# Fitting a helical minibinder to a ricin-type lectin domain

How can a helical protein grip a surface made largely of loops? At this site on a Streptomyces ricin-type beta-trefoil lectin domain protein, aromatic rings lie among charged side chains and polar backbone groups. A binder has to cover the rings without leaving their polar neighbours stripped of water and unpartnered. All structures and effects on binding described here come from computation, not experiment.

Target sequence: MKRPTARKAATRFTAMAAASLSVLAFASPASAGVTTVQPRSVTYYQFKNFYTGKCLDAGGQANGSAVQQYTCTGTVNQQWALRATGSGYFQLVVASSGRCMEVVNSAQSNNAVVQIADCNSGYNQQWTTQTSTHAGWPRLATRHSGKCLQPLNENTGDRIQQVQFDCYTAWSQEWNQS

Starting binder, 71 residues: MSLYEELKEEAERLVKNKKDAKHFIKRVMENFGEELAEMLKEVEKALEEEKDFNREEFIEKFLKVVEKYEQ

Backbone model:
Amino acid sequence: MKRPTARKAATRFTAMAAASLSVLAFASPASAGVTTVQPRSVTYYQFKNFYTGKCLDAGGQANGSAVQQYTCTGTVNQQWALRATGSGYFQLVVASSGRCMEVVNSAQSNNAVVQIADCNSGYNQQWTTQTSTHAGWPRLATRHSGKCLQPLNENTGDRIQQVQFDCYTAWSQEWNQS
Amino acid sequence: MSLYEELKEEAERLVKNKKDAKHFIKRVMENFGEELAEMLKEVEKALEEEKDFNREEFIEKFLKVVEKYEQ
């Protein structure tokens, strides 16, 4: 009996990685000229730190809950959707509550606290990637301050508070979206 | 920046600030390929057996392995 030959499906995703960040699952309903409306899928990602090996984690569901790191569990409080806001920025929306990652009070200082909060148009809830030395591990910078996401004092434990800090070449500021 | 320069810079920054050298080595072994990971096992073992940890000695031993790996 002949076997069907499943040829090597060359998965050519390398050129598409940046485009997938443009998934506008929450995008406008006002698409002119569309004869059919297809349901948008929301893709959720974990974000793993290059130094600590831990994942971005919402410590609770309520407005003002900490963004921390924790052993990667795959749970919905560690799953984040990127919602484009324009100009190369996006919100990070946690699956567990639908709330957005933000720097508290739009603070400009190093070690300002990162939390989840009700999503709004504030630049302190808008993030972009910066190229690092490790392909696939960009830094995450806020629009309002230009500073980068990292664990407080580069601590490696569970439940370590995430903060903004001046962007620089440091493994603790590098995050893999998977 | 070369791999040697990158690893030297990060090792010096983290180890000089009394960060966990065992954790650092583990992350290098997990993220820079199996060959380098195998070559670093001797350094990792030495860290576990040292009674008086010397950070300069660690960095020297670590970087010798990285340099050999790149050559």

The binder presents helices 1 and 2 to a patch that includes target Phe50, Tyr51, Glu154 and Trp171. Each step edits the baseline, the leading design at that point, and is judged against it.

## Step 1: L7V + R13Y

On binder helix 1, Leu7 rests against target Trp171, and Arg13 forms a salt bridge with target Glu154. The pair is predicted to be strongly deleterious and is dropped. The variant cannot be placed reliably on the target. Losing the charge pair is a plausible cause, but neither edit is tested alone.

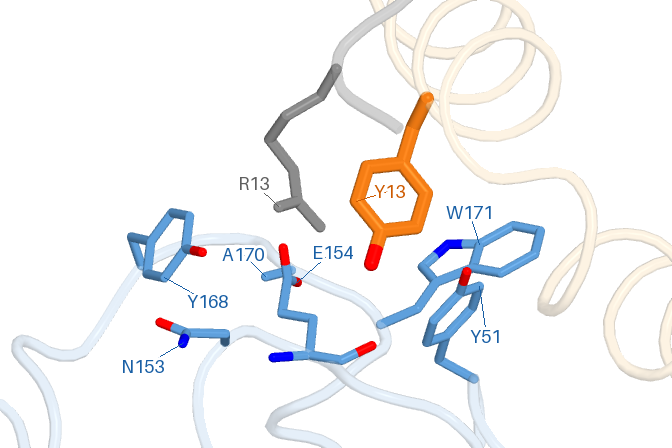
R13Y overlaid on the earlier pose, with the old side chain gray, the new one orange, and target residues including Glu154 and Tyr168 blue. Throughout, dashed lines are the polar contacts of just the one model drawn; the description keeps to bonds found in a majority of the models.

## Step 2: E10Q + D20L

Binder Glu10, on helix 1, touches target Trp171 near the similarly negative Glu154, while Asp20, on helix 2, grazes target Tyr51. These edits are expected to help greatly, and both enter the baseline.

Gln10 keeps the ring contact and hydrogen-bonds to the backbone of target Thr169; Leu20 only brushes target Tyr51 and Thr156. Binder Asn31 gains a backbone hydrogen bond, and binder Lys19 loses one. The neutral amide probably relieves repulsion while supplying a hydrogen-bond donor, though removing the other acid may contribute.

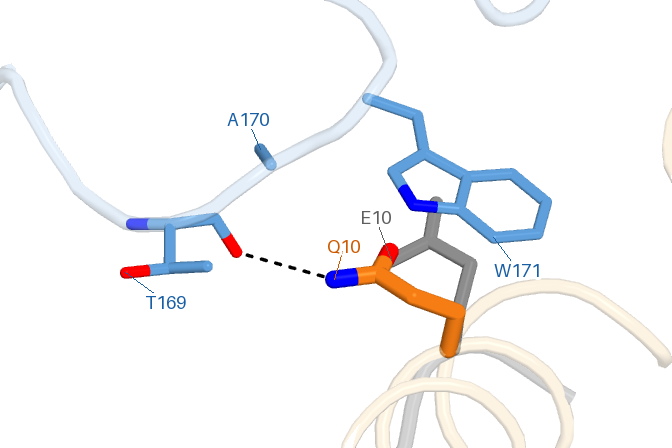
E10Q beside target Thr169, Ala170 and Trp171, with the old binder overlaid on the new pose.

## Step 3: N31L + E67K

Binder Asn31, on helix 2, lies against target Phe50 and hydrogen-bonds to its backbone. Glu67, on binder helix 4, makes no lasting target contact. The combination is predicted to be beneficial and is carried forward.

Leu31 still meets Phe50, without the hydrogen bond, and binder Phe32 loses contact with target His134. A nonpolar side chain may suit the ring better, but an effect of the charge reversal cannot be excluded.

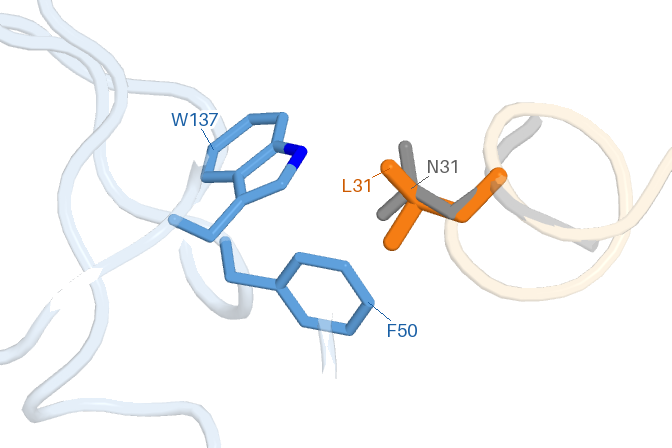
N31L with target Phe50 and Trp137.

## Step 4: L7A + E50M

Binder Leu7 contacts target Trp171, whereas Glu50 sits in a binder loop with no regular target partner. The edits are expected to help, so the baseline takes both.

Ala7 hardly reaches the ring, and Met50 remains unengaged. However, binder Gln10 gains a hydrogen bond to the Trp171 backbone, and binder Leu14 now meets target Glu154. Perhaps the smaller side chain lets helix 1 settle more closely, although the loop edit could also matter.

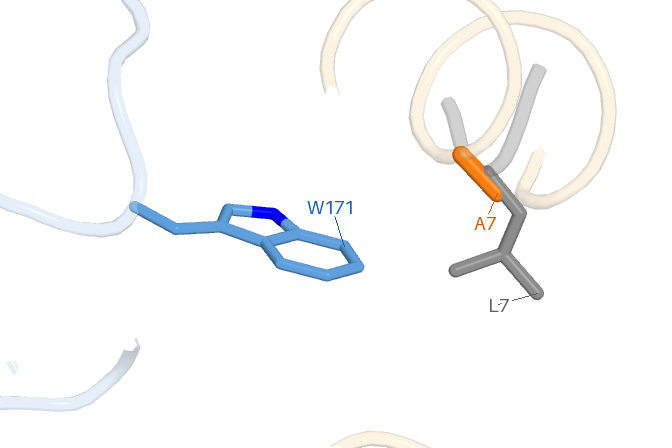
L7A next to target Trp171.

## Step 5: E6K + A7G

On helix 1, binder Glu6 hydrogen-bonds to target His134 and Trp171, and binder Ala7 skims the latter. This pair is expected to hurt, and the baseline stands. Lys6 loses both bonds, and neither new residue makes more than glancing contact. Lysine cannot accept hydrogen bonds as glutamate does, and glycine may loosen the helix.

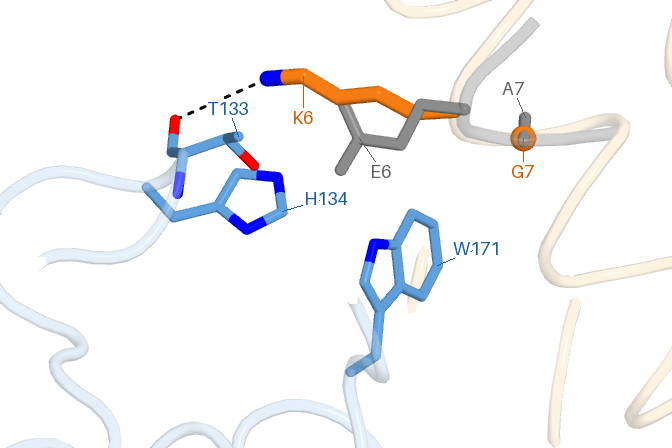
E6K + A7G with target Thr133, His134 and Trp171.

## Step 6: Q10F + R27W

Both binder residues hydrogen-bond to the target backbone: Gln10 at Thr169 and Trp171, and Arg27, from helix 2, at Asn49 and Phe50. A strongly deleterious effect is predicted, and neither edit is kept. No dependable binding arrangement emerges, possibly because bulky rings cannot reproduce these polar attachments.

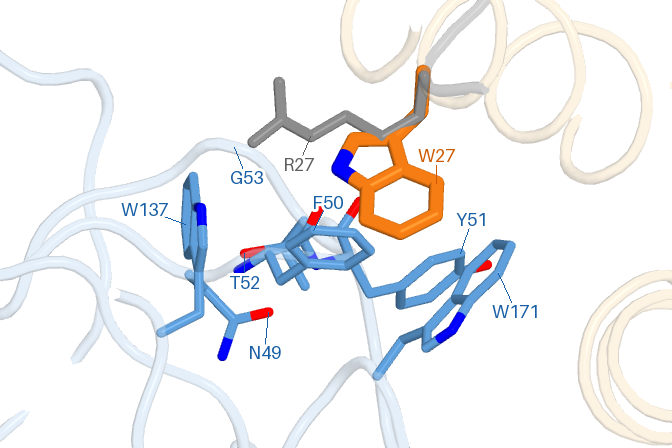
R27W overlaid on the earlier pose, near target Asn49, Phe50 and Tyr51.

## Step 7: Q10L + V28A

Binder Gln10 and, on helix 2, Val28 both lean on target Trp171. Replacing them is expected to hurt badly, and the variant is discarded.

The binder shifts, bringing Leu10 against target Phe13, which Ala28 just reaches. Leu10 still touches Trp171, but its side chain cannot hydrogen-bond, and binder Glu6 loses its former partners. Either the missing amide or the reduced ring cover could unseat the helices.

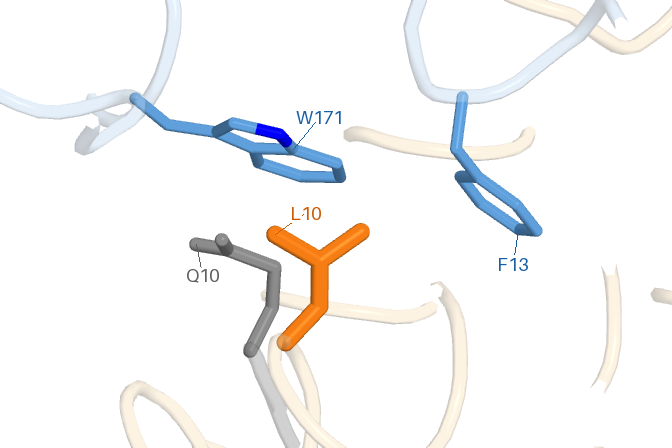
Q10L with target Phe13 and Trp171, the old binder overlaid on the new pose.

## Step 8: L14V + L31I

Binder Leu14, on helix 1, spans target Tyr51 and Glu154; binder Leu31 spans target Phe50 and Trp137. The edits are predicted to be deleterious, so both leucines stay. Val14 retains only Tyr51, and Ile31 only Phe50. Side chains that branch close to the backbone seem less able to reach the second partner, and they also favor helices less.

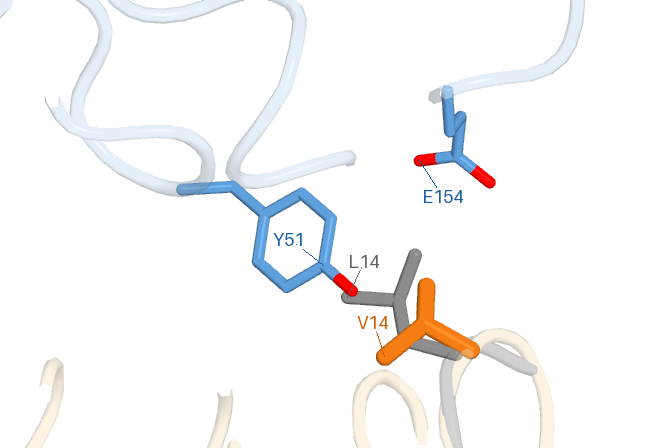
L14V with target Tyr51 and Glu154, the old binder overlaid on the new pose.

## Step 9: L14Y + L20F

Binder Leu14 sits against target Tyr51 and Glu154, while binder Leu20 lightly touches target Tyr51 and Thr156. The pair is expected to hurt and is set aside.

Tyr14 adds hydrogen bonds to target Glu154, Trp171 and Ser172, and Phe20 grazes Tyr51. These contacts do not explain the outcome; a busier interface need not be a better one.

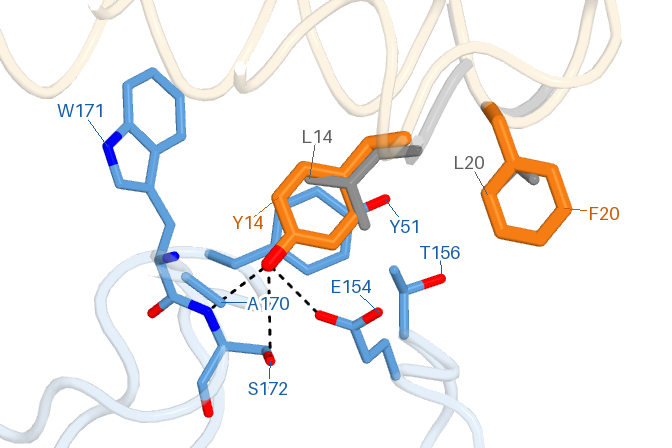
L14Y + L20F among target Tyr51, Glu154, Thr156, Trp171 and Ser172.

## Step 10: H23F + M39R

Binder His23, on helix 2, nestles among target Tyr51, Thr52 and Thr156 and hydrogen-bonds to the Tyr51 backbone. Met39, on binder helix 3, has no persistent target contact. The change is predicted to be neutral, leaving the baseline in place.

Phe23 keeps those neighbours without the bond, and Arg39 stays unengaged. Binder Phe24 gains Tyr51, while binder Leu31 loses target Trp137. Ring shape may matter more than hydrogen bonding at position 23.

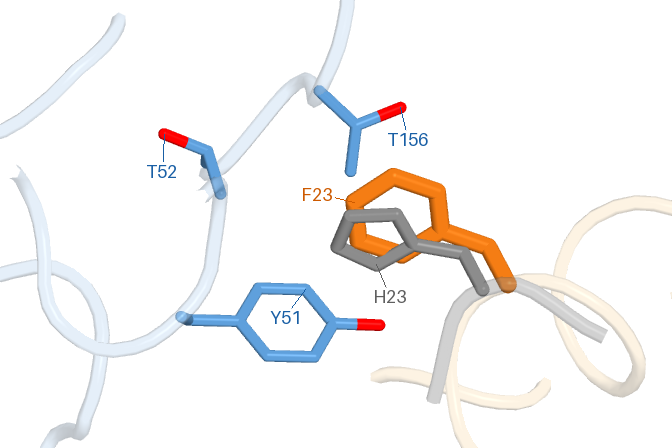
H23F with target Tyr51, Thr52 and Thr156.

## Step 11: R13L + R27D

Binder Arg13 pairs with target Glu154 and hydrogen-bonds to target Tyr168; binder Arg27 holds the target backbone at Asn49 and Phe50. The edits are expected to hurt severely, and both arginines remain. The complex cannot be modelled with confidence. Leucine cannot form the salt bridge, and aspartate lacks arginine's reach and donors, so both losses may count.

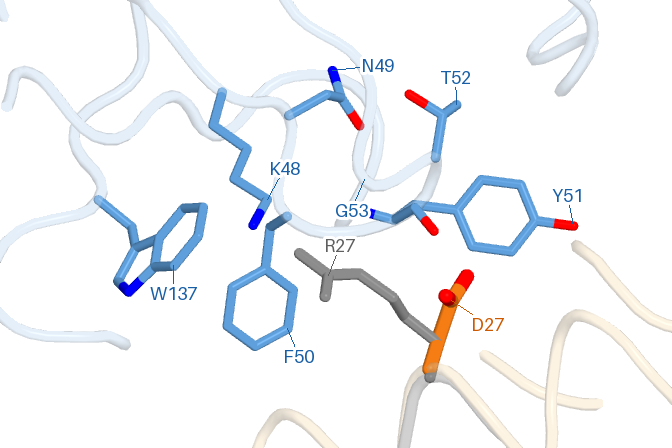
R27D overlaid on the earlier pose, near target Lys48, Asn49 and Phe50.

## Step 12: E6R + H23R

Binder Glu6 links target His134 and Trp171, and binder His23 lies against target Tyr51. The variant is predicted to be strongly deleterious and is not adopted.

Arg6 keeps a bond to His134 but leaves Trp171. Arg23 leaves Tyr51 and bonds to the backbone of target Thr52, while binder Leu31 loses target Trp137. The new contacts apparently cannot repay the loss of aromatic partners.

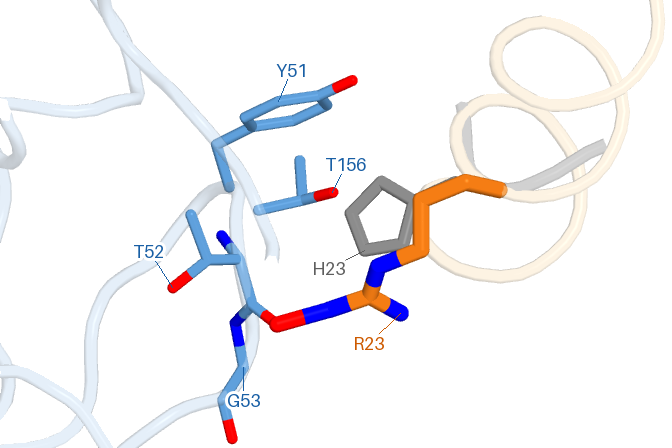
H23R with target Tyr51, Thr52, Gly53 and Thr156.

## Step 13: R13K + F24L

Binder Arg13 contacts target Glu154 and Tyr168, and Phe24, on helix 2, meets target Trp171. The prediction is deleterious, and the baseline holds.

Lys13 preserves the salt bridge and hydrogen bond but no longer lies against Tyr168; Leu24 still touches Trp171. The flat surfaces of arginine and phenylalanine may fit these rings better.

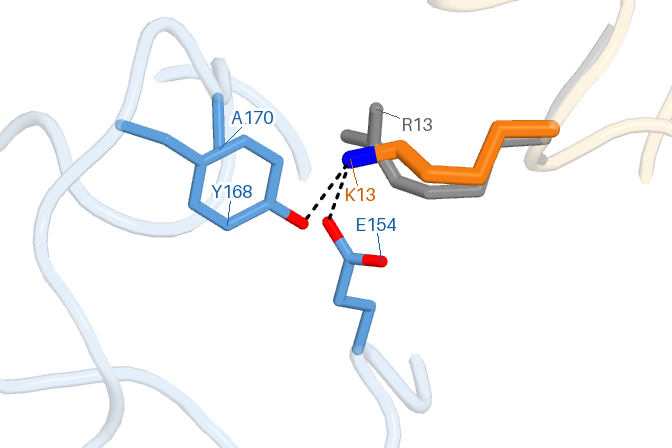
R13K with target Glu154, Tyr168 and Ala170, the old binder overlaid on the new pose.

## Step 14: H23V + L31W

Binder His23 touches target Tyr51, Thr52 and Thr156, and binder Leu31 covers target Phe50 and Trp137. These edits are expected to hurt greatly and are left behind.

Val23 reaches only Thr156. Trp31 adds contacts, including a hydrogen bond to the Phe50 backbone, but binder Arg27 loses its backbone bonds. The large ring may compete with that arginine, compounding the losses at position 23.

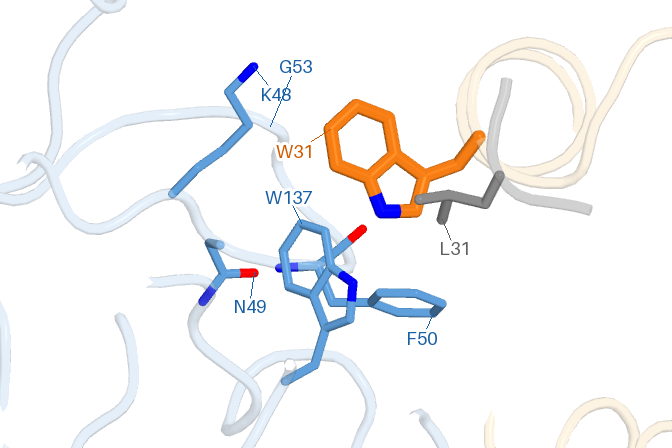
L31W among target Lys48, Asn49, Phe50, Gly53 and Trp137.

## Step 15: R13Q + L20F

Binder Arg13 offsets the charge of target Glu154, while binder Leu20 skims target Tyr51 and Thr156. The pair is predicted to be strongly deleterious and is dropped.

Gln13 hydrogen-bonds to target Glu154 and Tyr168 without a salt bridge, and Phe20 meets target Asn155. The milder loss with Lys13 suggests that charge matters, though the accompanying edits differ.

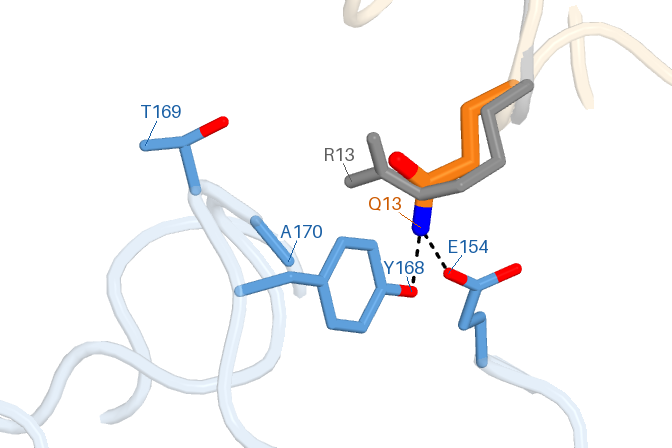
R13Q near target Glu154 and Tyr168, the old binder overlaid on the new pose.

## Step 16: Q10I + L20Y

Binder Gln10 bonds to the backbone of target Thr169 and Trp171; binder Leu20 makes only marginal contact. The edits are expected to hurt badly, so neither is retained.

The binder moves, placing Ile10 against target Phe13 and Trp171 and breaking binder Glu6's original hydrogen bonds. Tyr20 stays peripheral. The resemblance to step 7 suggests that glutamine helps hold helix 1 in position.

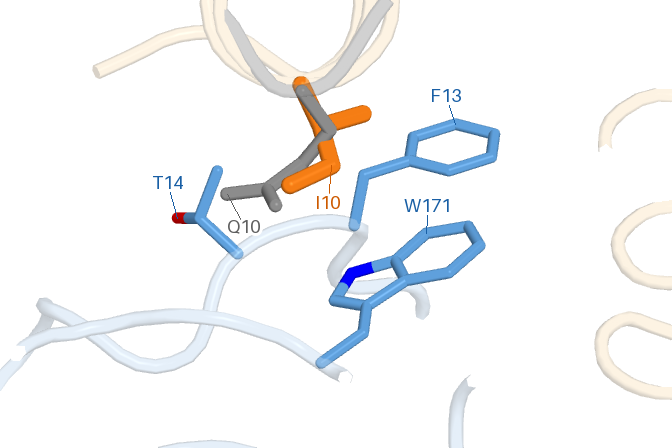
Q10I with target Phe13, Thr14 and Trp171, the old binder overlaid on the new pose.

## The resulting design: L7A + E10Q + D20L + N31L + E50M + E67K

The best design overall combines steps 2, 3 and 4. It is predicted to bind far better than the start, with a confidently modelled interface.

Final binder: MSLYEEAKEQAERLVKNKKLAKHFIKRVMELFGEELAEMLKEVEKALEEMKDFNREEFIEKFLKVVKKYEQ

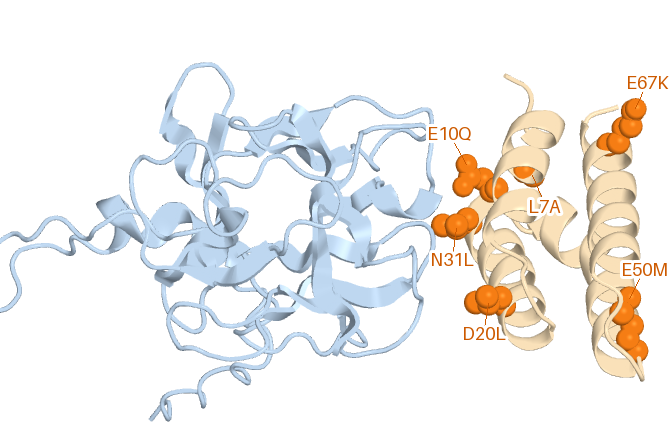
The final complex, with the target pale blue, the binder pale orange, and side chains that differ from the start as orange spheres.

## What this target wants

On binder helix 1, the predictions favor specific polar partners: Glu6 for target His134 and Trp171, neutral Gln10 for the target backbone, and positive Arg13 for target Glu154 and Tyr168. Small Ala7 and nonpolar Leu14 complete this binder face.

On binder helix 2, they favor a ring at position 23 against target Tyr51, Arg27 for the backbone of target Asn49 and Phe50, and Leu31 against target Phe50 and Trp137. Binder Phe24, Val28 and Phe32 provide nonpolar cover for target Trp171.

Because the edits come in pairs, these individual preferences are inferences. Together, the predictions argue against hydrophobic replacements for binder Gln10 or the interface arginines, a positive charge at binder position 6, and beta-branched or oversized side chains at binder positions 14 and 31.